Side-chain substitutions in a nanobody against a bacterial DUF4258 protein

The target was a bacterial protein containing DUF4258, a domain of unknown function. Its site consisted of strands and neighbouring loops, where tyrosines and other hydrophobic side chains lay among positively charged ones.

Target sequence: MSGPLVRIKRLILAGRYRFTDKATVERESDSLSEKDVLESIMNAQRIYKTINSTSPQKKTRREKLYVILSFNYDDILVYTKGKIDQEPDGSDTFYVLVSSKRSVYDKELRK

Starting nanobody, 122 residues: EVQLVESGGGLVQPGGSLRLSCAASGFTISDYPMSWVRQAPGKGLEWIGEIFPDGFLAYNPSLKSLVTISRDNSKNTLYLQMNSLRAEDTATYYCTANDLNDDDDDLLPKYWGQGTTVTVSS

Folding the sequences together gives this model.
Amino acid sequence: MSGPLVRIKRLILAGRYRFTDKATVERESDSLSEKDVLESIMNAQRIYKTINSTSPQKKTRREKLYVILSFNYDDILVYTKGKIDQEPDGSDTFYVLVSSKRSVYDKELRK
Amino acid sequence: EVQLVESGGGLVQPGGSLRLSCAASGFTISDYPMSWVRQAPGKGLEWIGEIFPDGFLAYNPSLKSLVTISRDNSKNTLYLQMNSLRAEDTATYYCTANDLNDDDDDLLPKYWGQGTTVTVSS
């Protein structure tokens, strides 16, 4: 079964991703490059948590936000939250990172 | 009421092994991501690893060869097996449970045990 992690990784490999302004500010504040963040997602073995956000307005039917907590190739523990954008026909278009930063545990992590 | 109670800590010689236990009450441990973290004296927190509801295990790469996380759902108990212990593994060890209901979850785990202290010394 092709789960959301496989779909996310496919989008990243295809260059179909972007960072929101919030995610960019967080990432830069933690001195993480885009590469550092994308490596953590490519290295991930599972999605940590799926948030089923229901908007009070009808603009979103049910947005799934995927939380990934994973080490990149330099052993930095990275937290990301993102969503898979789709065409109306259900085909995937982009992975949108709405948060990207060092995990709260990373400052204490041994090498 | 949710409670996590660690046990099994103590004094151990370098090269030794130790198994820590975390008895949970007030919730079912197989419903939540459960983790072990540690804190050496005067240092910050260090994440050791996590077991997910479906049994999947994730470990800190620097500790992966030294530790094994397991659980016994019939006893509602989480375990941490540590091998080849060194003085640098001296710390207070905590088990934690994460709250899956948060919309934005870049916070430390909501539920913590009191910790159990492991001292590795000759």

All structures and binding outcomes described here were computed predictions, with nothing measured. Numbering runs sequentially along each chain rather than by an antibody scheme, and residues belong to the binder unless assigned to the target.

In the starting model, CDR2 met target R46 and Y48, framework residues covered target F71, L77 and Y105, and an acidic CDR3 reached target K49 and Y79. Each mutant was made from the running best, initially this design, and compared with it.

Mutant 1. Applied to this binder, N101D was predicted to be detrimental to binding. N101, in CDR3, had no steady target contact, and with aspartate the complex could not be modelled confidently. The contacts offered no explanation, although another negative charge may have disturbed an already acidic loop.

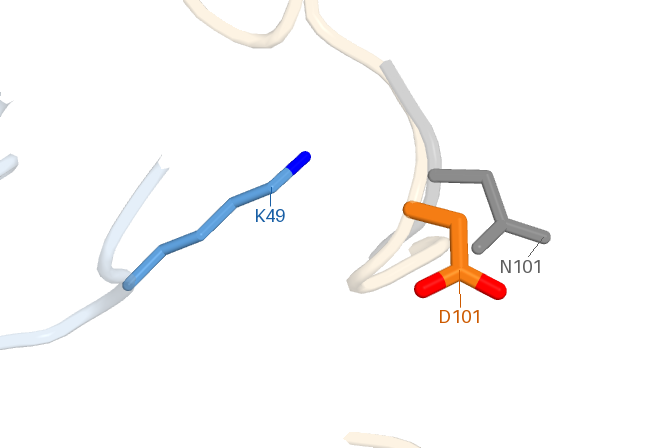
N101D is shown near target K49, with the old side chain in gray, the new one in orange and the target residue in blue. In every panel, a dashed line is a polar contact in that particular model; the discussion ignores those that don't recur across predictions.

Mutant 2. With F52L, predicted binding deteriorated versus the running best. The CDR2 phenylalanine had rested against target R46 and Y48, whereas the leucine mutant had no reliable placement. A flat aromatic ring probably suited the faces of arginine and tyrosine better than a smaller, branched side chain.

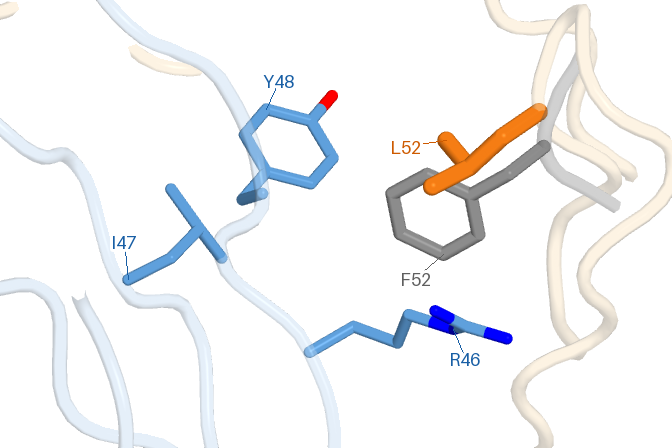
F52L is shown with target R46, I47 and Y48.

Mutant 3. Taken together, N98Y and D106F were expected to bind less tightly than the running best. In CDR3, N98 had hydrogen-bonded to target Y48, and D106 had lain against target Y79. No dependable complex emerged with the two aromatic replacements, and neither could be blamed individually.

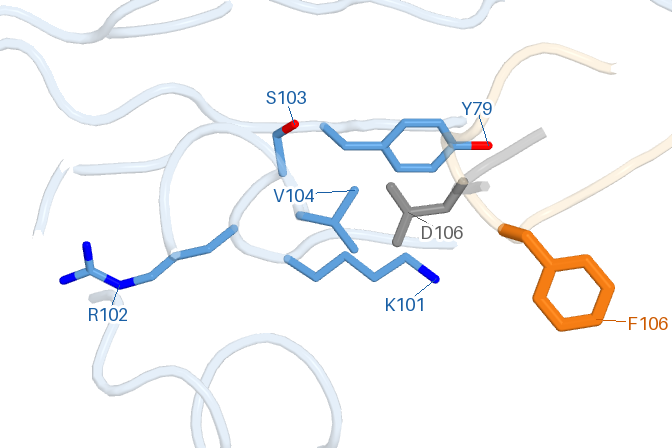
D106F is shown with target Y79, K101 and V104.

Mutant 4. In the modelled complex, D105K was an affinity-reducing change. This CDR3 aspartate had only grazed target Y79, yet lysine left the binding geometry uncertain. Reversing the charge plausibly made the loop less compatible with a lysine-rich site.

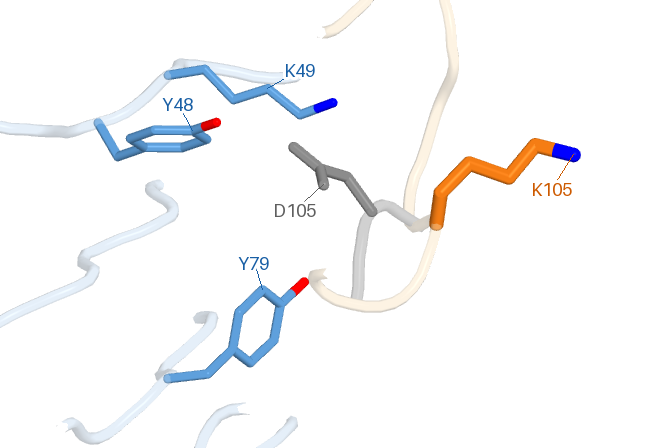
D105K is shown with target Y48, K49 and Y79.

Mutant 5. With P33A, the predicted affinity rose. The CDR1 proline had made no persistent contact, and alanine merely brushed target Y48. The gains appeared in CDR3: D99 formed a backbone hydrogen bond to target K49, D102 formed a salt bridge with that lysine, and L100 settled against target Y48. Removing the rigid proline may have let the neighbouring loop fit more closely. P33A was carried forward.

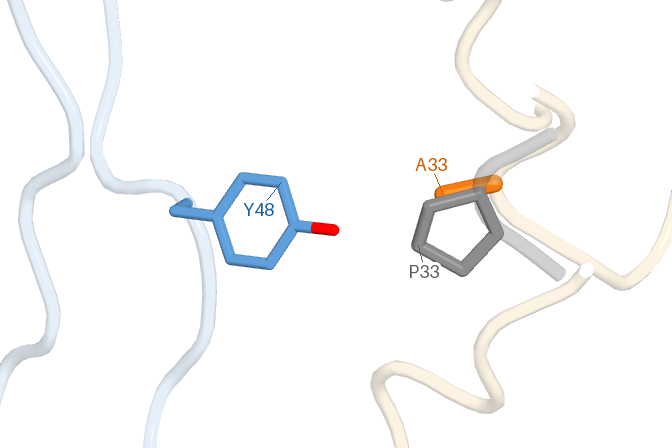
P33A is shown beside target Y48.

Mutant 6. D99F was predicted to be strongly detrimental to binding. D99, in CDR3, had made a backbone hydrogen bond to target K49, and the mutant could not be placed with confidence. Although phenylalanine has the same backbone groups, its bulk and lack of charge may have altered the loop shape that presented them.

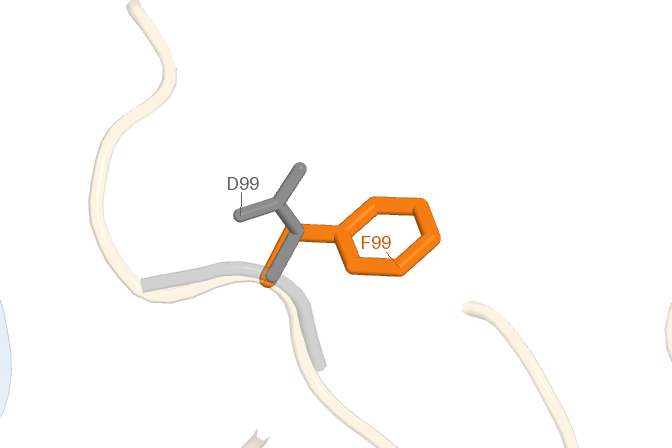
D99F is shown with no target residue close enough to be drawn.

Mutant 7. With S35V, computed binding improved over the running best. The CDR1 serine had lacked a stable target contact, whereas valine packed against target Y105, probably giving that ring a better nonpolar seat. T96 gained a hydrogen bond to the same tyrosine, and A33 and L45 gained packing against target Y48 and E108, respectively. The D102 salt bridge to target K49 and the L107 contact with target V104 were lost. S35V joined P33A in the running best.

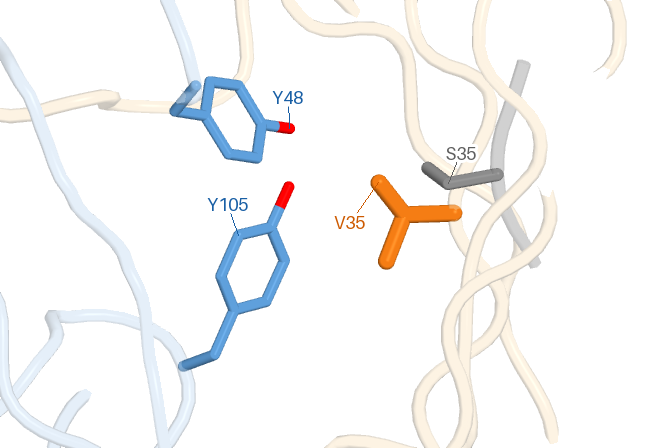
S35V is shown with target Y48 and Y105.

Mutant 8. The mutant combining D104K and L107G, both in CDR3, was expected to bind more tightly than the running best. D104 had skimmed target K49 and I51, while K104 made a backbone hydrogen bond to target K49. L107 had packed against target Y48, K49, V67, L69 and Y79, while glycine only grazed target Y79 and V104. Meanwhile, D105 gained packing against target K49 and V67 and switched its salt bridge from target K81 to K49. A33 lost its packing against target Y48, and D106 its salt bridge to target K101. The rearranged loop apparently repaid these losses, though this comparison could not divide the credit. Both mutations were kept.

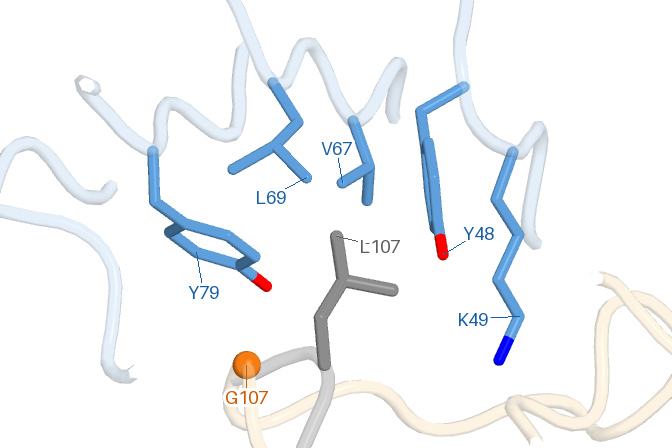
L107G is shown with target Y48, K49, V67, L69 and Y79.

Mutant 9. The reversion G107L was modelled as an affinity-reducing change. Leucine replaced glycine's faint contacts with packing against target Y48, V67, L69 and Y79, but D105 lost its packing and salt bridge with target K49 and paired again with target K81. Because K104 remained, this isolated a benefit of glycine, which may have provided room or flexibility for D105.

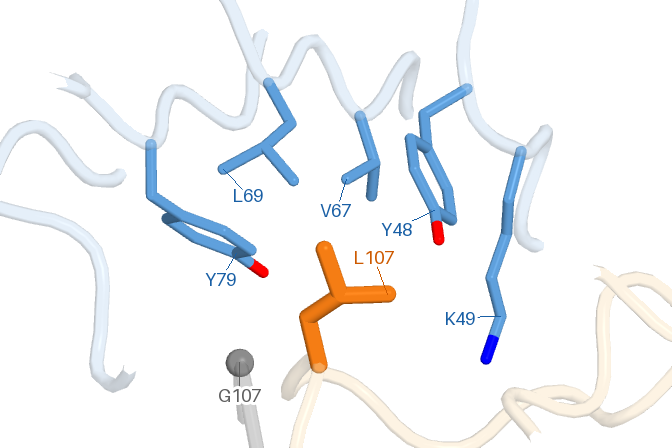
G107L is shown among target Y48, K49, V67, L69 and Y79.

Mutant 10. With F56G and D102N, the predicted affinity fell. In CDR2, the packing of F56 against target R46 dwindled to a marginal contact. In CDR3, D102 had brushed target K49 and I51, while asparagine hydrogen-bonded to that lysine, including through the backbone. Losing the ring may have outweighed the new bonds, but the mutations were not tested separately.

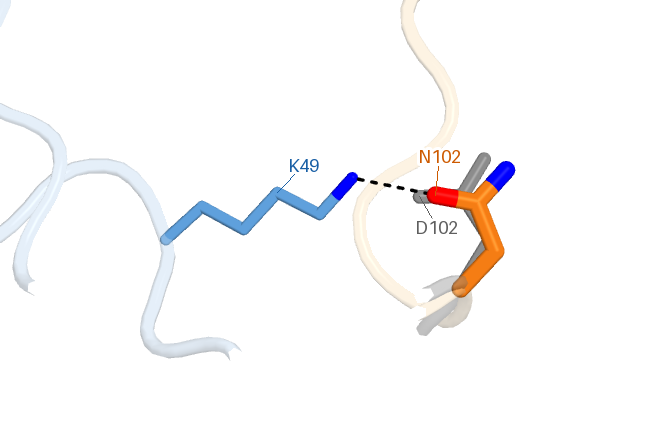
D102N is shown beside target K49.

Mutant 11. Applied to this binder, N101I was predicted to be neutral for binding. Asparagine and isoleucine alike made only glancing contact with target K49, consistent with a peripheral CDR3 position. The running best was unchanged.

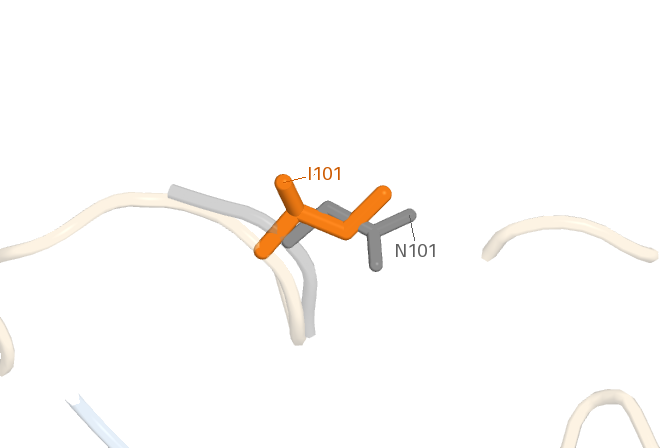
N101I is shown with no target residue within drawing range.

Mutant 12. With T96M and N98F, predicted binding deteriorated sharply. In CDR3, T96 had hydrogen-bonded to target Y105, and N98 to target Y48 and Y105. Methionine scarcely reached target Y105, and phenylalanine offered it only packing. V35 also lost its packing there, and D105 its packing and salt bridge with target K49. New contacts of D103 with target I51 and D105 with target K81 did not compensate. The tyrosines seemed to prefer small polar partners here, although each mutation's share remained unknown.

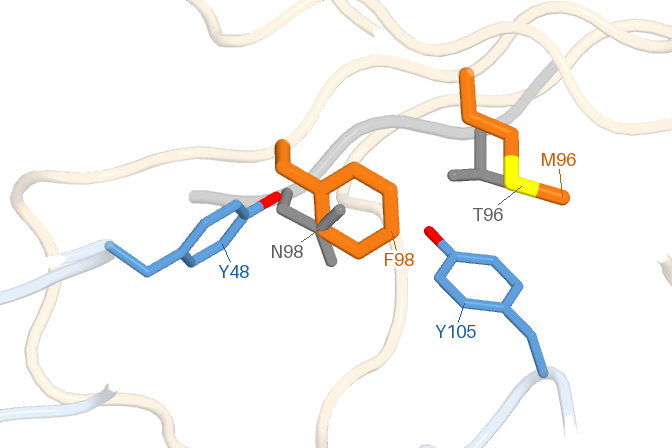
N98F and T96M are shown with target Y48 and Y105.

Mutant 13. Taken alone, A33L was expected to loosen binding. Leucine in CDR1 packed against target Y48, which alanine had hardly reached, but E50 lost its hydrogen bond to that tyrosine. Considered alongside the original proline, this suggested that position 33 favored a small side chain.

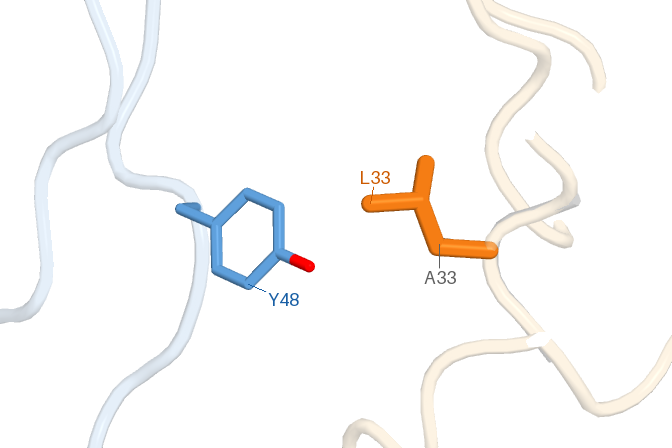
A33L is shown beside target Y48.

Mutant 14. In the modelled complex, D105M was a strongly affinity-reducing change. This CDR3 aspartate had packed against target K49, V67 and Y79, formed a salt bridge with target K49, and hydrogen-bonded to target Y79 and K81. Methionine retained only a backbone hydrogen bond to target Y79. D106 lost its backbone bond to target K101 and W112 its packing against target Y105, while D103 gained contact with target I51. As lysine had also fared worse, the short, negatively charged side chain was probably what mattered.

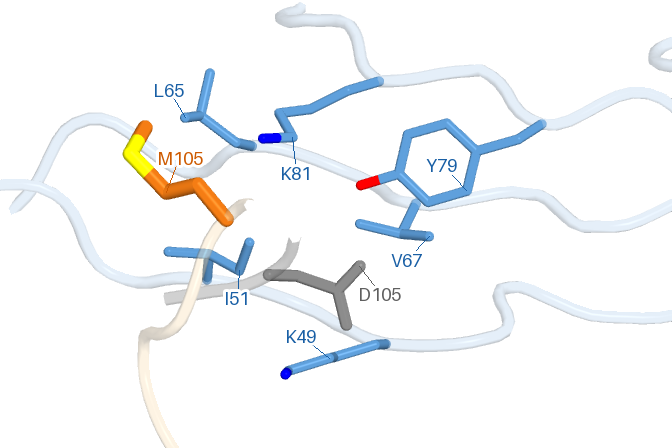
D105M is shown with target K49, V67, Y79 and K81.

Mutant 15. With E50W, the computed affinity fell steeply. The CDR2 glutamate had both packed against target Y48 and hydrogen-bonded to it. Tryptophan lay against target Y48 and L69 without that bond, so added hydrophobic surface appeared a poor substitute for a well-placed acceptor.

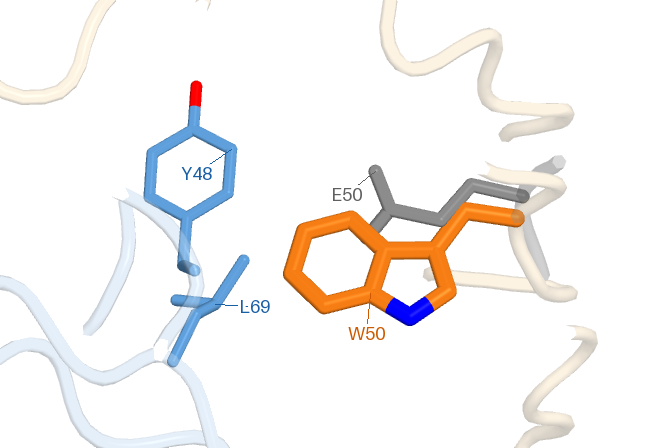
E50W is shown with target Y48 and L69.

Mutant 16. Applied together in CDR2, E50D and F52M were predicted to be detrimental to binding. The shorter acid left target Y48 for a salt bridge with target R46, while methionine kept phenylalanine's contact with the tyrosine but not the arginine. D54 lost its own salt bridge to target R46, and L100 its packing against target Y48. The new ion pair thus seemed only to replace an existing one, and the cost could not be assigned to either mutation alone.

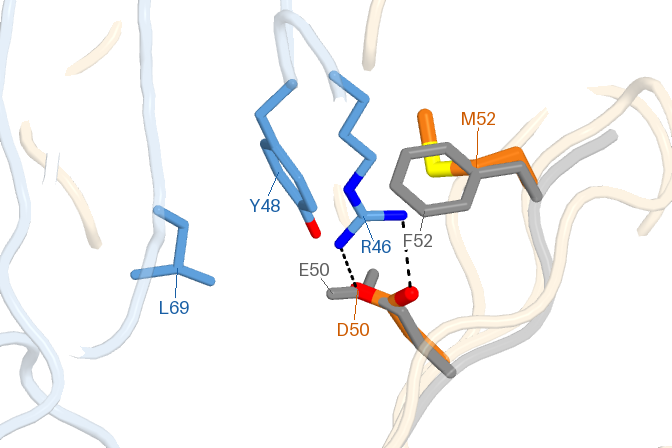
F52M and E50D are shown with target R46, Y48 and L69.

Mutant 17. With G107V, modelled binding deteriorated versus the running best. Valine added packing against target Y48 and Y79 where glycine had offered little. Elsewhere in CDR3, however, target K49 lost its backbone bond with D99 and its packing and salt bridge with D105, which turned to target K81. Leucine had produced the same switch, suggesting that bulk here diverted D105.

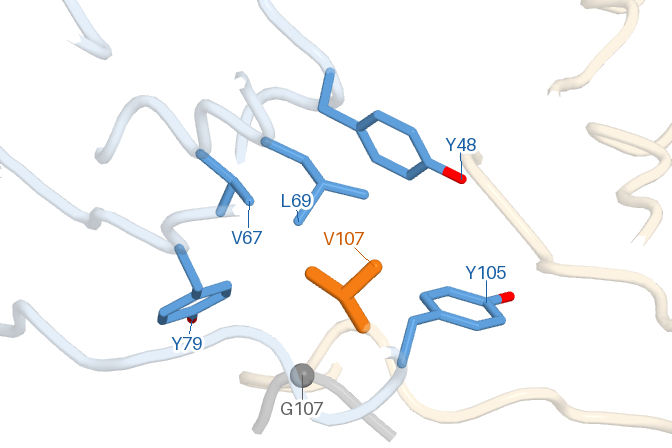
G107V is shown with target Y48, V67, L69, Y79 and Y105.

Mutant 18. Taken alone, the L100W mutant was expected to bind far less tightly than the running best. Both side chains packed against target Y48 and K49, so the contacts did not explain the drop. The larger ring may have fitted this part of CDR3 poorly.

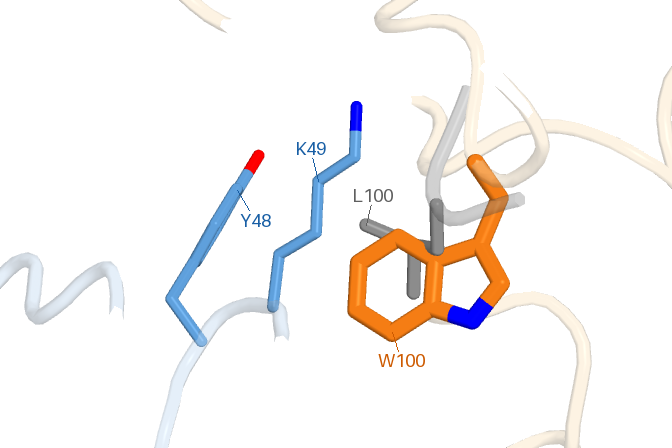
L100W is shown with target Y48 and K49.

The best design overall was mutant 8, carrying P33A, S35V, D104K and L107G. Its predicted binding was far better than that of the start, and its interface was modelled with confidence.

Final sequence: EVQLVESGGGLVQPGGSLRLSCAASGFTISDYAMVWVRQAPGKGLEWIGEIFPDGFLAYNPSLKSLVTISRDNSKNTLYLQMNSLRAEDTATYYCTANDLNDDKDDGLPKYWGQGTTVTVSS

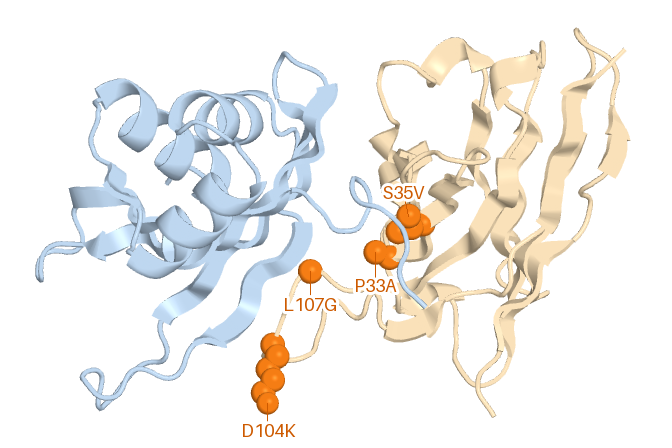
The whole final complex is shown with the target in pale blue, the binder in pale orange and the side chains that differ from the start as orange spheres.

The predictions favored a binder that surrounded target Y48 and Y105 with both packing and hydrogen bonds. Target Y48 was best served by glutamate at 50, an aromatic ring at 52, asparagine at 98 and leucine at 100, with a small alanine nearby at 33. Target Y105 favored valine at 35, alongside the polar T96 and N98 and a hydrophobic framework face that also covered target F71 and L77. At target R46, the best design retained the acidic D54 and the rings of F52 and F56.

Around target K49, the predictions favored aspartate at 99 and 105 and glycine at 107. They argued against bulk at 33 or 107, tryptophan at 50 or 100, an extra acid at 101, and exchanging polar anchors for large hydrophobic groups. Added packing was repeatedly a poor trade when it cost an existing hydrogen bond or salt bridge.